The target is a bacterial mRNA interferase: MKTFQCAQIWLVNFDPSFGHEYQKIRPALIIQHEDYIASGNLLTVIPISSQIVNPSELDILITANSRNRLMKNSLLKTKQISSFDKKRFIKLIGRADSEIMAKMNSHLQRFICGK

The starting binder is a nanobody of 126 residues: QVQLVETGGGLVQPGGSLRLSCTASGFTGDDIIHRWVRQAPGKGLEWLSGIFGYYDLTTYADSVKGRFTISRDNAKNTLYLQMNSLQPDDTAVYFCAASEPDDGDFYGSIDDLEYWGQGTQVTVSS

In silico complex, binder last:
Amino acid sequence: MKTFQCAQIWLVNFDPSFGHEYQKIRPALIIQHEDYIASGNLLTVIPISSQIVNPSELDILITANSRNRLMKNSLLKTKQISSFDKKRFIKLIGRADSEIMAKMNSHLQRFICGK
Amino acid sequence: QVQLVETGGGLVQPGGSLRLSCTASGFTGDDIIHRWVRQAPGKGLEWLSGIFGYYDLTTYADSVKGRFTISRDNAKNTLYLQMNSLQPDDTAVYFCAASEPDDGDFYGSIDDLEYWGQGTQVTVSS
């Protein structure tokens, strides 16, 4: 039985997908608040990409380390926020630290309309 | 130059077992996604299994799950496919293939495979 927590990084199956959506199995960061994780079938995530050339506005650099277990320094693609079925989640690989989570929250506030 | 060399094919009776080996050169480390693929006579390519050692991830096609086991020996830079309970419809040329991760692609696709071995014949027959 898979147990999910906020700030975990999982390998997630993004397929099937359409158009310019991310595809294949990729790392993604769970950003859903802990209080809402157990009660549903969906998890809100932000994908992580190792293509770090020409970052978009609101991307966040994540330096690869032993806690997040990313293969390479990567970008958190904040504007590509998605809600996925828990069945898409394949393997826990690590966790983001509190600095990354704080930056993510700040960038999301700039991205999401509303206060 | 990248090379993949399969060995271990041959003739085996139904219900038998066989272990294929694939020696890789020109790659280093566990950041390579390795796969086994087969082509039965007159048919297209069929992905069987993949391994990505960095995350200890192994994947299998439903057609071979429970019968085939993929593994890797990092010291020997060798990929293995242990095949058990072989049946005549497992007769095929078996290929070792590899790719570098393309922004996190870890299993299930043969469209991104950059490097291929020459293949080894497996024949399951009485």
């Amino acid at each position: 039985m898979k147990t999910f927590q906020c700030a975990q990084i999982w390998l997630v199956n993004f397929d099937p997908s359409f158009g310019h959506e991310y595809q294949k199995i990729r790392p993604a960061l769970i950003i859903q608040h802990e209080d809402y994780i157990a009660s549903g079938n969906l998890l809100t995530v932000i994908p992580i990409s190792s293509q770090i050339v020409n970052p978009s506005e609101l991307d966040i650099l994540i330096t690869a380390n032993s806690r997040n277990r990313l293969m390479k320094n990567s970008l958190l693609k904040t504007k590509q926020i998605s809600s996925f079925d828990k069945k898409r989640f394949i393997k826990l690989i690590g966790r983001a630290d509190s600095e990354i989570m704080a930056k993510m929250n700040s960038h999301l506030q700039r991205f999401i309309c509303g206060k | 130059q990248v090379q993949l060399v399969e060995t271990g094919g041959g003739l085996v009776q139904p219900g038998g077992s066989l272990r294929l080996s694939c020696t890789a050169s020109g790659f280093t480390g566990d950041d390579i996604i390795h796969r086994w693929v087969r082509q039965a006579p007159g048919k297209g390519l069929e992905w069987l299994s993949g391994i990505f050692g960095y995350y200890d991830l192994t994947t299998y096609a439903d057609s071979v799950k429970g019968r085939f086991t993929i593994s890797r020996d990092n010291a020997k830079n060798t990929l293995y496919l242990q095949m058990n309970s072989l049946q005549p419809d497992d007769t095929a040329v078996y290929f070792c293939a590899a790719s570098e991760p393309d922004d996190g692609d870890f299993y299930g696709s043969i469209d991104d495979l950059e490097y291929w071995g020459q293949g080894t014949q497996v024949t399951v027959s009485s």

The site spans strands and loops of the target, where hydrophobic Leu11, Ile25, Met71 and Ile93 lie among basic Lys24, Arg26, Arg69 and Lys91 and the polar stretch from Ser49 to Gln51. The nanobody's CDR1 and CDR2 gather around target Met71, while CDR3 also reaches target residues 24 to 26 and the polar stretch. Numbering is sequential along each chain and follows no antibody scheme.

Every structure and binding outcome here is a computed prediction, not a measurement. Each design is made from, and compared with, the best one so far, called the working design.

The first design carries Asp105→Phe in CDR3, and its predicted effect on binding is strongly favorable. The aspartate lies against target Lys24 and forms a salt bridge with it. Phenylalanine gives this up, settles against target Leu11 and Ile25, and makes a main-chain hydrogen bond with the Ile25 backbone. Covering this hydrophobic patch while pairing backbones appears to be worth more than the charge pair. This becomes the working design.

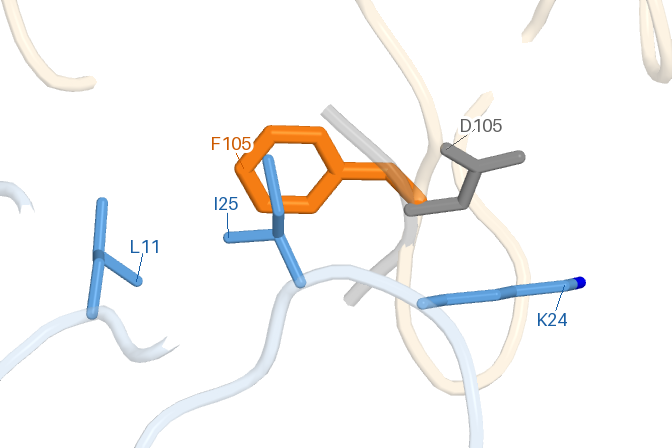
Asp105→Phe is shown with the old side chain in gray, the new one in orange, and target Leu11, Lys24 and Ile25 in blue. Throughout, dashed lines are the polar contacts of just the one model drawn; some don't hold up in repeat predictions, and the text doesn't count them.

The computed effect of Gly104→Asp, one position earlier in CDR3, is a reduction in binding. Glycine only grazes target residues 24 to 26. Aspartate forms a salt bridge with target Arg26, but binder Asp103 loses its backbone hydrogen bond to that arginine. The loop may need glycine's small size or flexibility more than an added charge pair, and Gly104 stays.

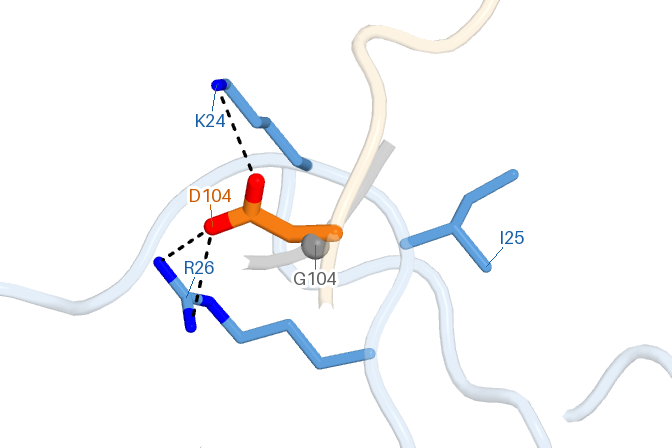
Gly104→Asp is shown beside target Lys24, Ile25 and Arg26.

The variant combining Asp103→Pro and Phe105→Ile in CDR3 is predicted to bind the target far worse. Asp103 forms a salt bridge with target Arg26 and hydrogen bonds to Arg26, Ser49 and the Ser50 backbone. Proline, lacking both a carboxylate and a backbone NH, merely rests against Ser50. Isoleucine keeps target Ile25 but loses Leu11. Either mutation could contribute, and neither is kept.

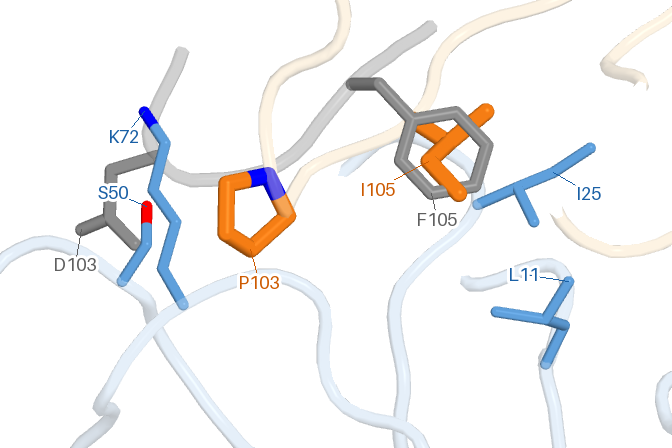
Asp103→Pro and Phe105→Ile are shown with target Leu11, Ile25, Ser50 and Lys72, the old binder laid onto the new pose.

With Asp102→Lys in CDR3, the modelled grip on the target neither tightens nor loosens. Both side chains make only glancing contact with target Ser50, which may be why reversing the charge matters so little here. The working design retains Asp102.

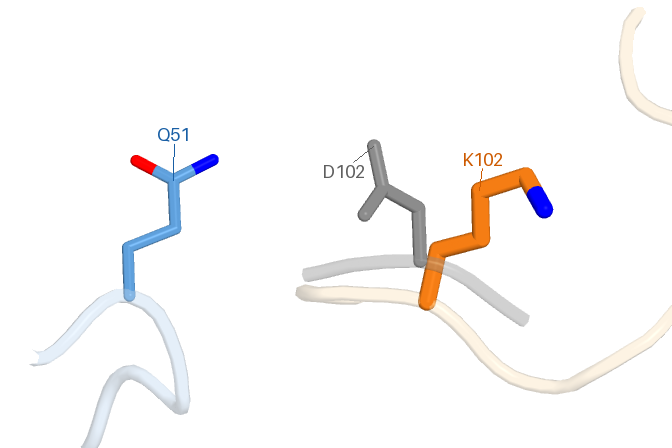
Asp102→Lys is shown near target Gln51.

Together, Asp31→Gln in CDR1 and Phe106→Glu in CDR3 improve predicted affinity. Glutamine lies against target Met71, which the shorter aspartate scarcely reaches. Glutamate preserves the contact with target Lys24, although it brings a negative charge near target Asp15, and binder Asp103 loses its backbone hydrogen bond to target Arg26. Better coverage of Met71 could outweigh these costs, but the gain cannot be assigned to either mutation alone. Both enter the working design.

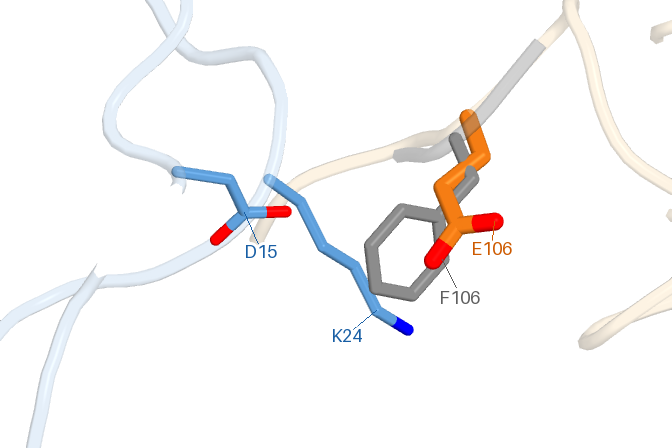
Phe106→Glu is shown with target Asp15 and Lys24.

Judged against the working design, Phe105→Ile on its own confers diminished predicted binding. The backbone hydrogen bond with target Ile25 survives, but the side chain no longer fits closely against target Leu11 and Ile25. A shorter, β-branched residue seems unable to cover the surface that the ring covers. Phe105 stays.

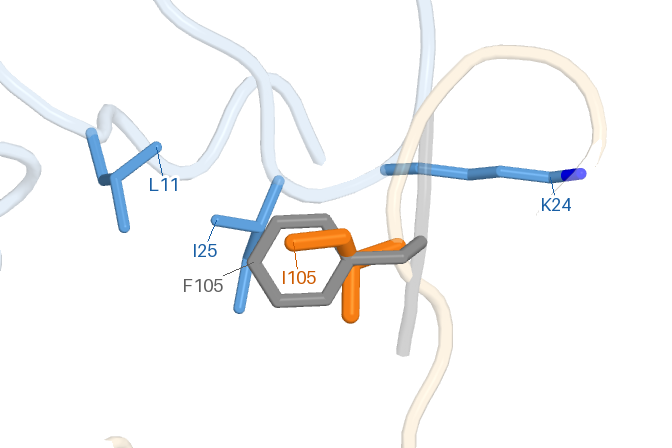
Phe105→Ile is shown with target Leu11, Lys24 and Ile25.

For the CDR3 pair Asp102→Leu and Asp103→Ala, the binding prediction is strongly unfavorable. The new residues make backbone hydrogen bonds to target Ser50 and Arg26, respectively, but alanine cannot replace the carboxylate's bonds to Arg26, Ser49 and Ser50. Elsewhere, binder Tyr55 loses its hydrogen bond to target Lys91, and binder Phe105 leaves target Leu11. Loss of the Asp103 network is a plausible cause, though the leucine may share the blame. Both are discarded.

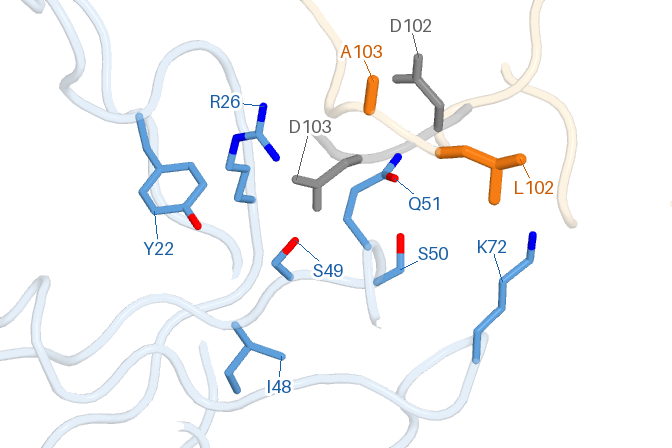
Asp102→Leu and Asp103→Ala are shown among target residues including Arg26, Ser49, Ser50 and Gln51.

The expected effect of Phe52→Asp in CDR2 with Asp102→Thr in CDR3 is a large reduction in binding. Phe52 presses against target Met71, whereas aspartate finds no lasting partner. Threonine, like the residue it replaces, just brushes target Ser50. Binder Asp56 also loses a backbone hydrogen bond to target Lys91, and binder Leu57 parts from that lysine. The contacts point toward the missing ring, although the pair does not isolate it. Neither mutation is kept.

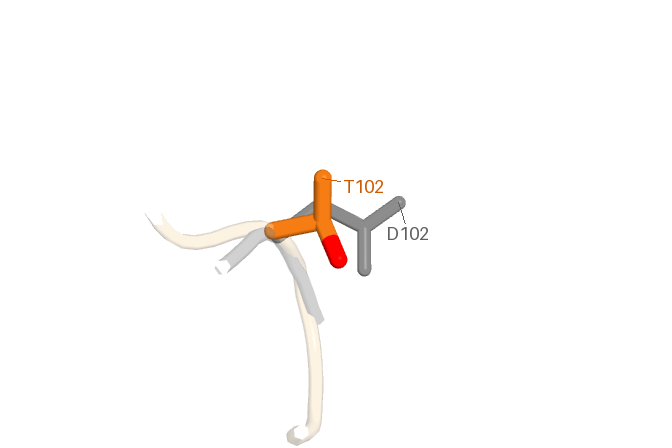
Asp102→Thr is shown with no target residue close enough to be drawn.

The Phe105→Met variant is computed to bind the target far worse. Methionine still touches target Leu11 and Ile25 and keeps the backbone hydrogen bond, while binder Leu57 loses contact with target Lys91. These contacts do not explain so large a drop. Perhaps a flexible chain is a poor substitute for a rigid, flat ring. The working design is unchanged.

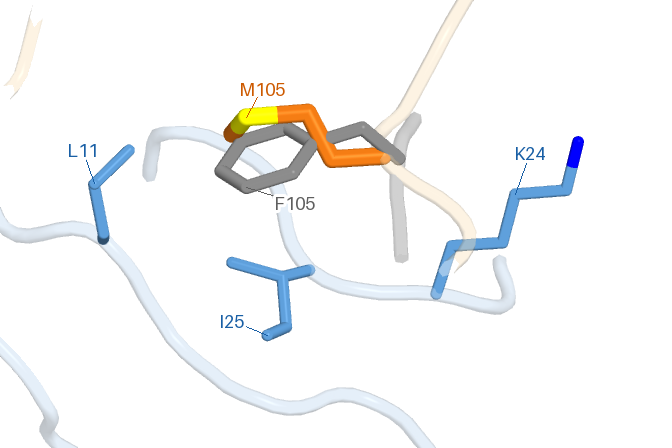
Phe105→Met is shown with target Leu11, Lys24 and Ile25.

With Tyr55→Trp in CDR2 and Phe105→Gly in CDR3, the predicted grip loosens greatly. Tryptophan keeps tyrosine's hydrogen bonds and its contacts with target Leu11 and Ile93, but no longer nestles against Arg69 and Met71. Glycine hardly reaches target Ile25, forfeiting both the hydrophobic contact and the backbone pairing. Gains elsewhere, including a salt bridge from binder Asp112 to target Lys24, apparently cannot compensate, and the pair is set aside.

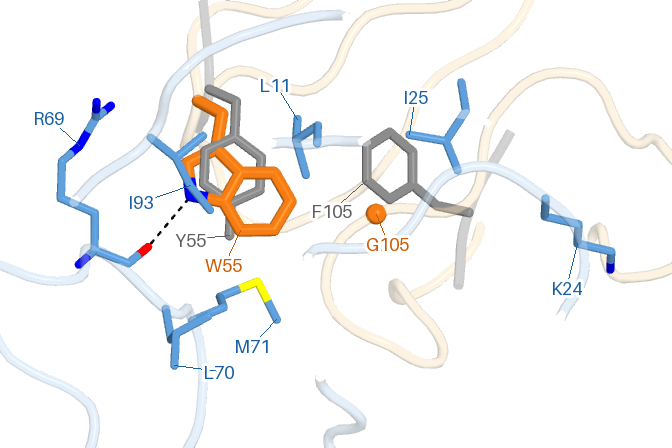
Tyr55→Trp and Phe105→Gly are shown among target residues including Leu11, Ile25, Arg69, Met71 and Ile93.

Gly104→Glu weakens modelled affinity for the target. Where glycine makes little contact, glutamate stretches along target Lys24 and Arg26 and forms a salt bridge with the arginine. Both acidic replacements thus gain this bridge and still fare worse, which suggests that they carry a cost in loop conformation or desolvation. Gly104 again stays.

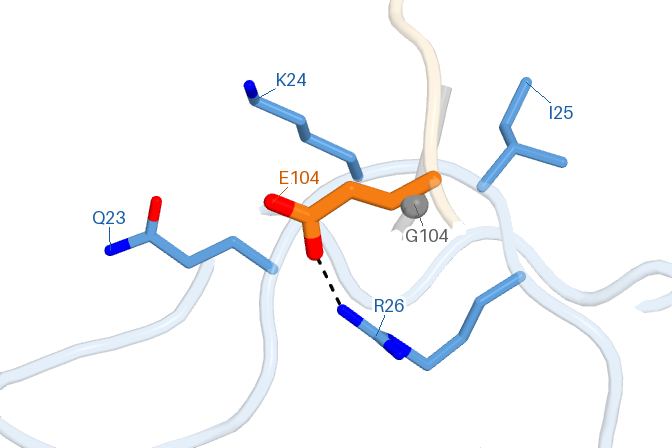
Gly104→Glu is shown beside target Gln23, Lys24, Ile25 and Arg26.

Relative to the working design, Tyr55→Trp alone confers greatly diminished predicted binding. The larger ring reaches target Pro27 but gives up its close fit against Arg69, while still hydrogen bonding to that residue's backbone. The backbone hydrogen bond to target Lys91 disappears, and binder Phe105 loses target Leu11. Since both aromatic positions meet Leu11, extra bulk at one may displace the other. Tyr55 is retained.

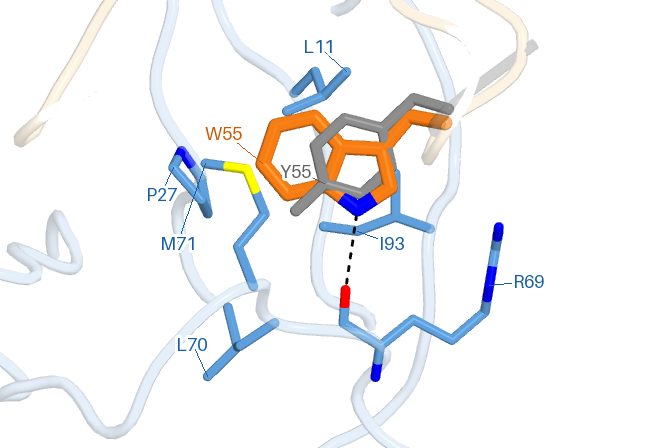
Tyr55→Trp is shown with target Leu11, Pro27, Arg69, Leu70, Met71 and Ile93.

For Phe105→Leu, the predicted effect on binding is strongly unfavorable. Leucine keeps both the contact and the backbone hydrogen bond with target Ile25 but falls short of Leu11, and binder Leu57 leaves target Lys91. As with isoleucine and methionine, hydrophobicity alone seems insufficient here, and Phe105 stays.

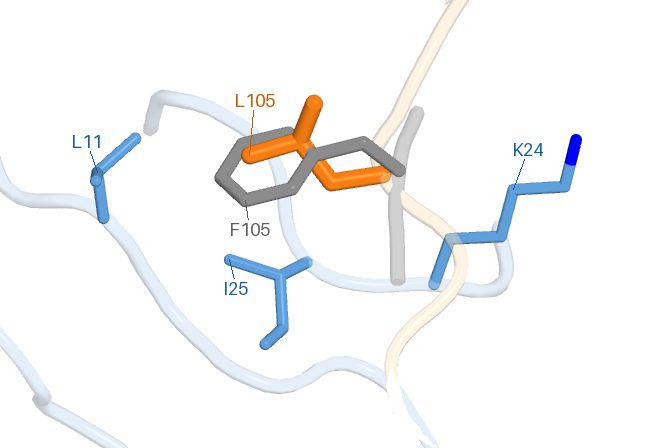
Phe105→Leu is shown with target Leu11, Lys24 and Ile25.

The computed effect of Glu106→Ile in CDR3 is an improvement in binding. Isoleucine still lies against target Lys24, and the like-charge pairing with target Asp15 is gone. The rest of the loop gains hydrogen bonds from Asp102 to target Gln51 and from the Asp103 backbone to target Arg26, plus a salt bridge from Asp112 to target Lys24. Relieving the repulsion probably lets CDR3 seat better. This becomes the working design.

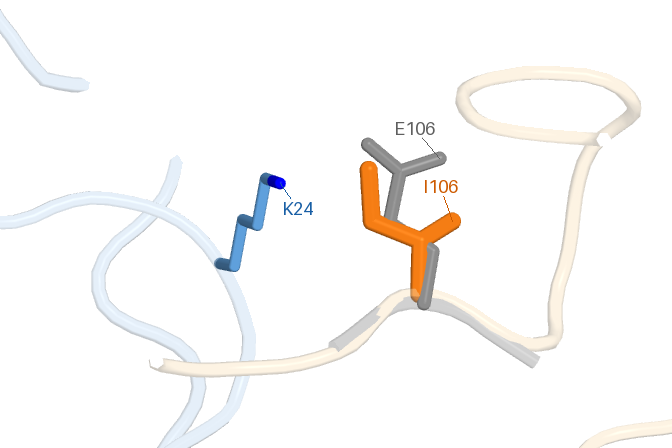
Glu106→Ile is shown beside target Lys24.

The Asp103→Arg variant is expected to bind the target far worse than this new working design. The backbone hydrogen bond to target Arg26 remains, but the salt bridge and the contacts with target Ser49, Ser50 and Gln51 vanish. A long, positive side chain is presumably ill suited to a place beside Arg26. Binder Asp102 gains a salt bridge with target Lys72, but other contacts lapse, including that of binder Phe105 with target Leu11. Asp103 stays.

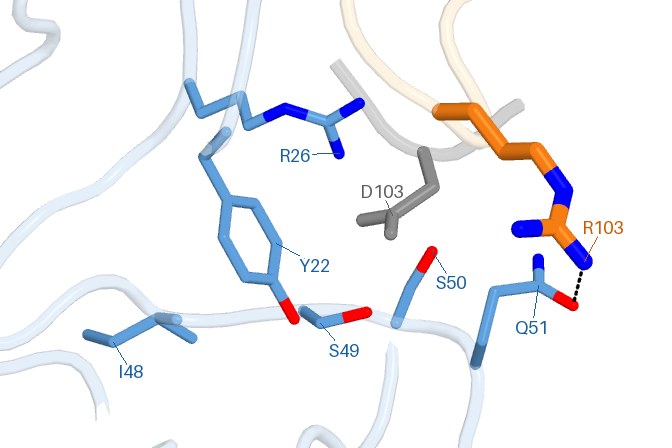
Asp103→Arg is shown among target residues including Arg26, Ser49, Ser50 and Gln51.

With Leu57→Glu in CDR2 and Pro101→Ala in CDR3, the modelled grip on the target loosens sharply. Leucine leans on target Lys91, whereas glutamate shifts to Ile90 without forming a salt bridge to the lysine. Alanine keeps proline's contact with target Met71 but may leave the loop less rigid, and binder Asp102 and Asp112 lose their bonds to target Gln51 and Lys24, respectively. The two effects cannot be separated, and both mutations are dropped.

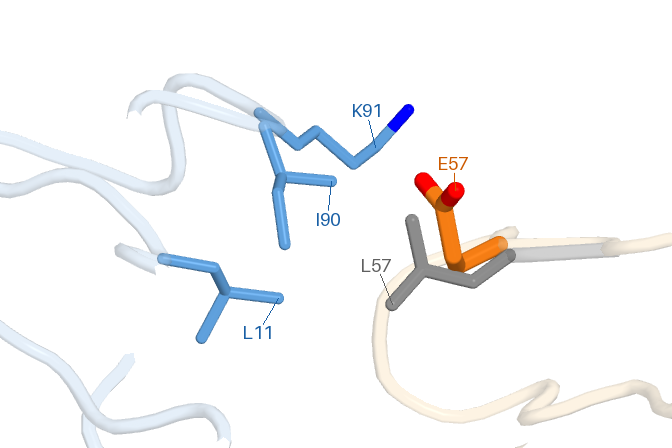
Leu57→Glu is shown with target Leu11, Ile90 and Lys91.

Asp103→Tyr greatly weakens predicted affinity. The ring touches target Pro27, Ile48, Ser49, Ser50 and Met71 and hydrogen bonds to Ser74, but the aspartate's salt bridge and hydrogen bonds are lost. Binder Tyr55 also loses its close fit against target Met71, as does binder Phe105 against target Leu11. Broader contact apparently cannot replace a well-placed carboxylate, and Asp103 is retained.

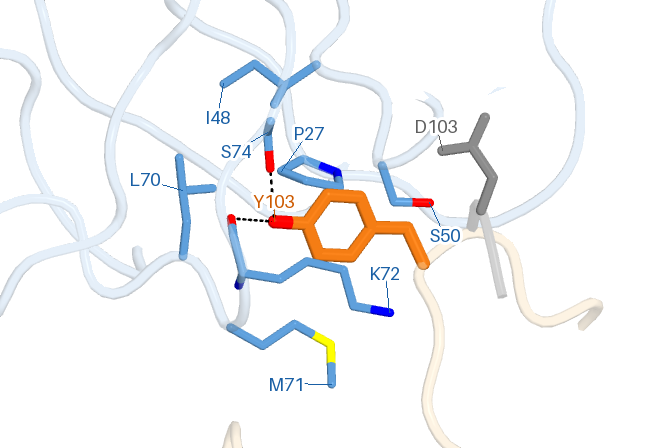
Asp103→Tyr is shown among target residues including Pro27, Ile48, Ser50, Met71 and Ser74.

Judged against the working design, Asp102→Phe confers greatly diminished computed binding. Asp102 now hydrogen bonds to target Gln51 and, through its backbone, to Ser50. Phenylalanine simply rests against Gln51, and binder Leu57, Pro101 and Asp112 lose their contacts with target Lys91, Met71 and Lys24, respectively. Lysine has no clear effect in the earlier design, where this position is scarcely engaged, so the cost may reflect the newer bonds or the ring's bulk. The mutation is not kept.

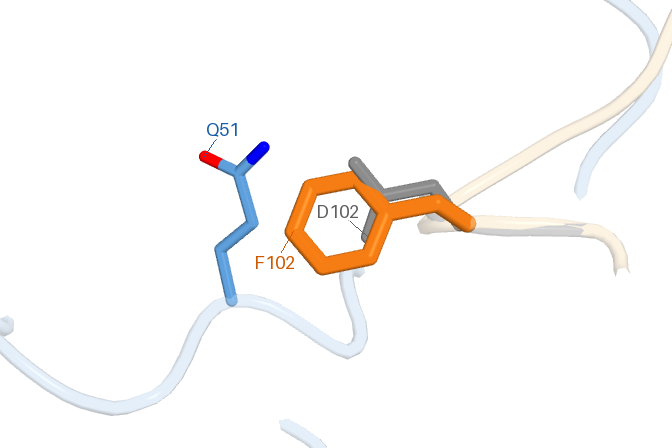
Asp102→Phe is shown beside target Gln51.

The best design overall carries Asp31→Gln, Asp105→Phe and Phe106→Ile, the last by way of glutamate. Its interface is modelled with confidence, and it is predicted to bind far better than the start: QVQLVETGGGLVQPGGSLRLSCTASGFTGDQIIHRWVRQAPGKGLEWLSGIFGYYDLTTYADSVKGRFTISRDNAKNTLYLQMNSLQPDDTAVYFCAASEPDDGFIYGSIDDLEYWGQGTQVTVSS

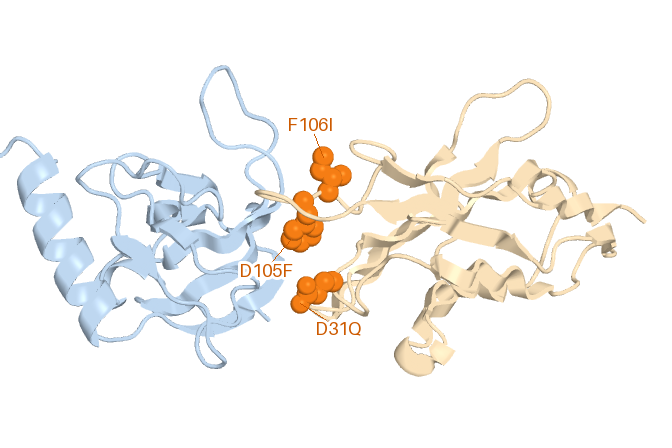
The final complex is shown with the target in pale blue, the binder in pale orange, and the side chains that differ from the start as orange spheres.

Against this target, the predictions favor aromatic anchors beside a precise polar network. Binder position 105 does best as phenylalanine, covering target Leu11 and Ile25, and position 55 as tyrosine, spanning target Leu11, Met71 and Ile93. Position 103 calls for aspartate, which ties together target Arg26, Ser49 and Ser50. Around these, the favored binder has glycine at 104, an uncharged isoleucine at 106 against target Lys24, and aspartate at 102. It also has Gln31, Phe52 and Pro101 around target Met71 and Leu57 on target Lys91, although these positions are tested only in pairs.

The predictions disfavor aliphatic substitutes at binder position 105, tryptophan at 55, phenylalanine at 102, loss of the carboxylate at 103, and negative charge at 104 or close to target Asp15. Although the site is rich in basic residues, an added salt bridge does not by itself improve computed binding.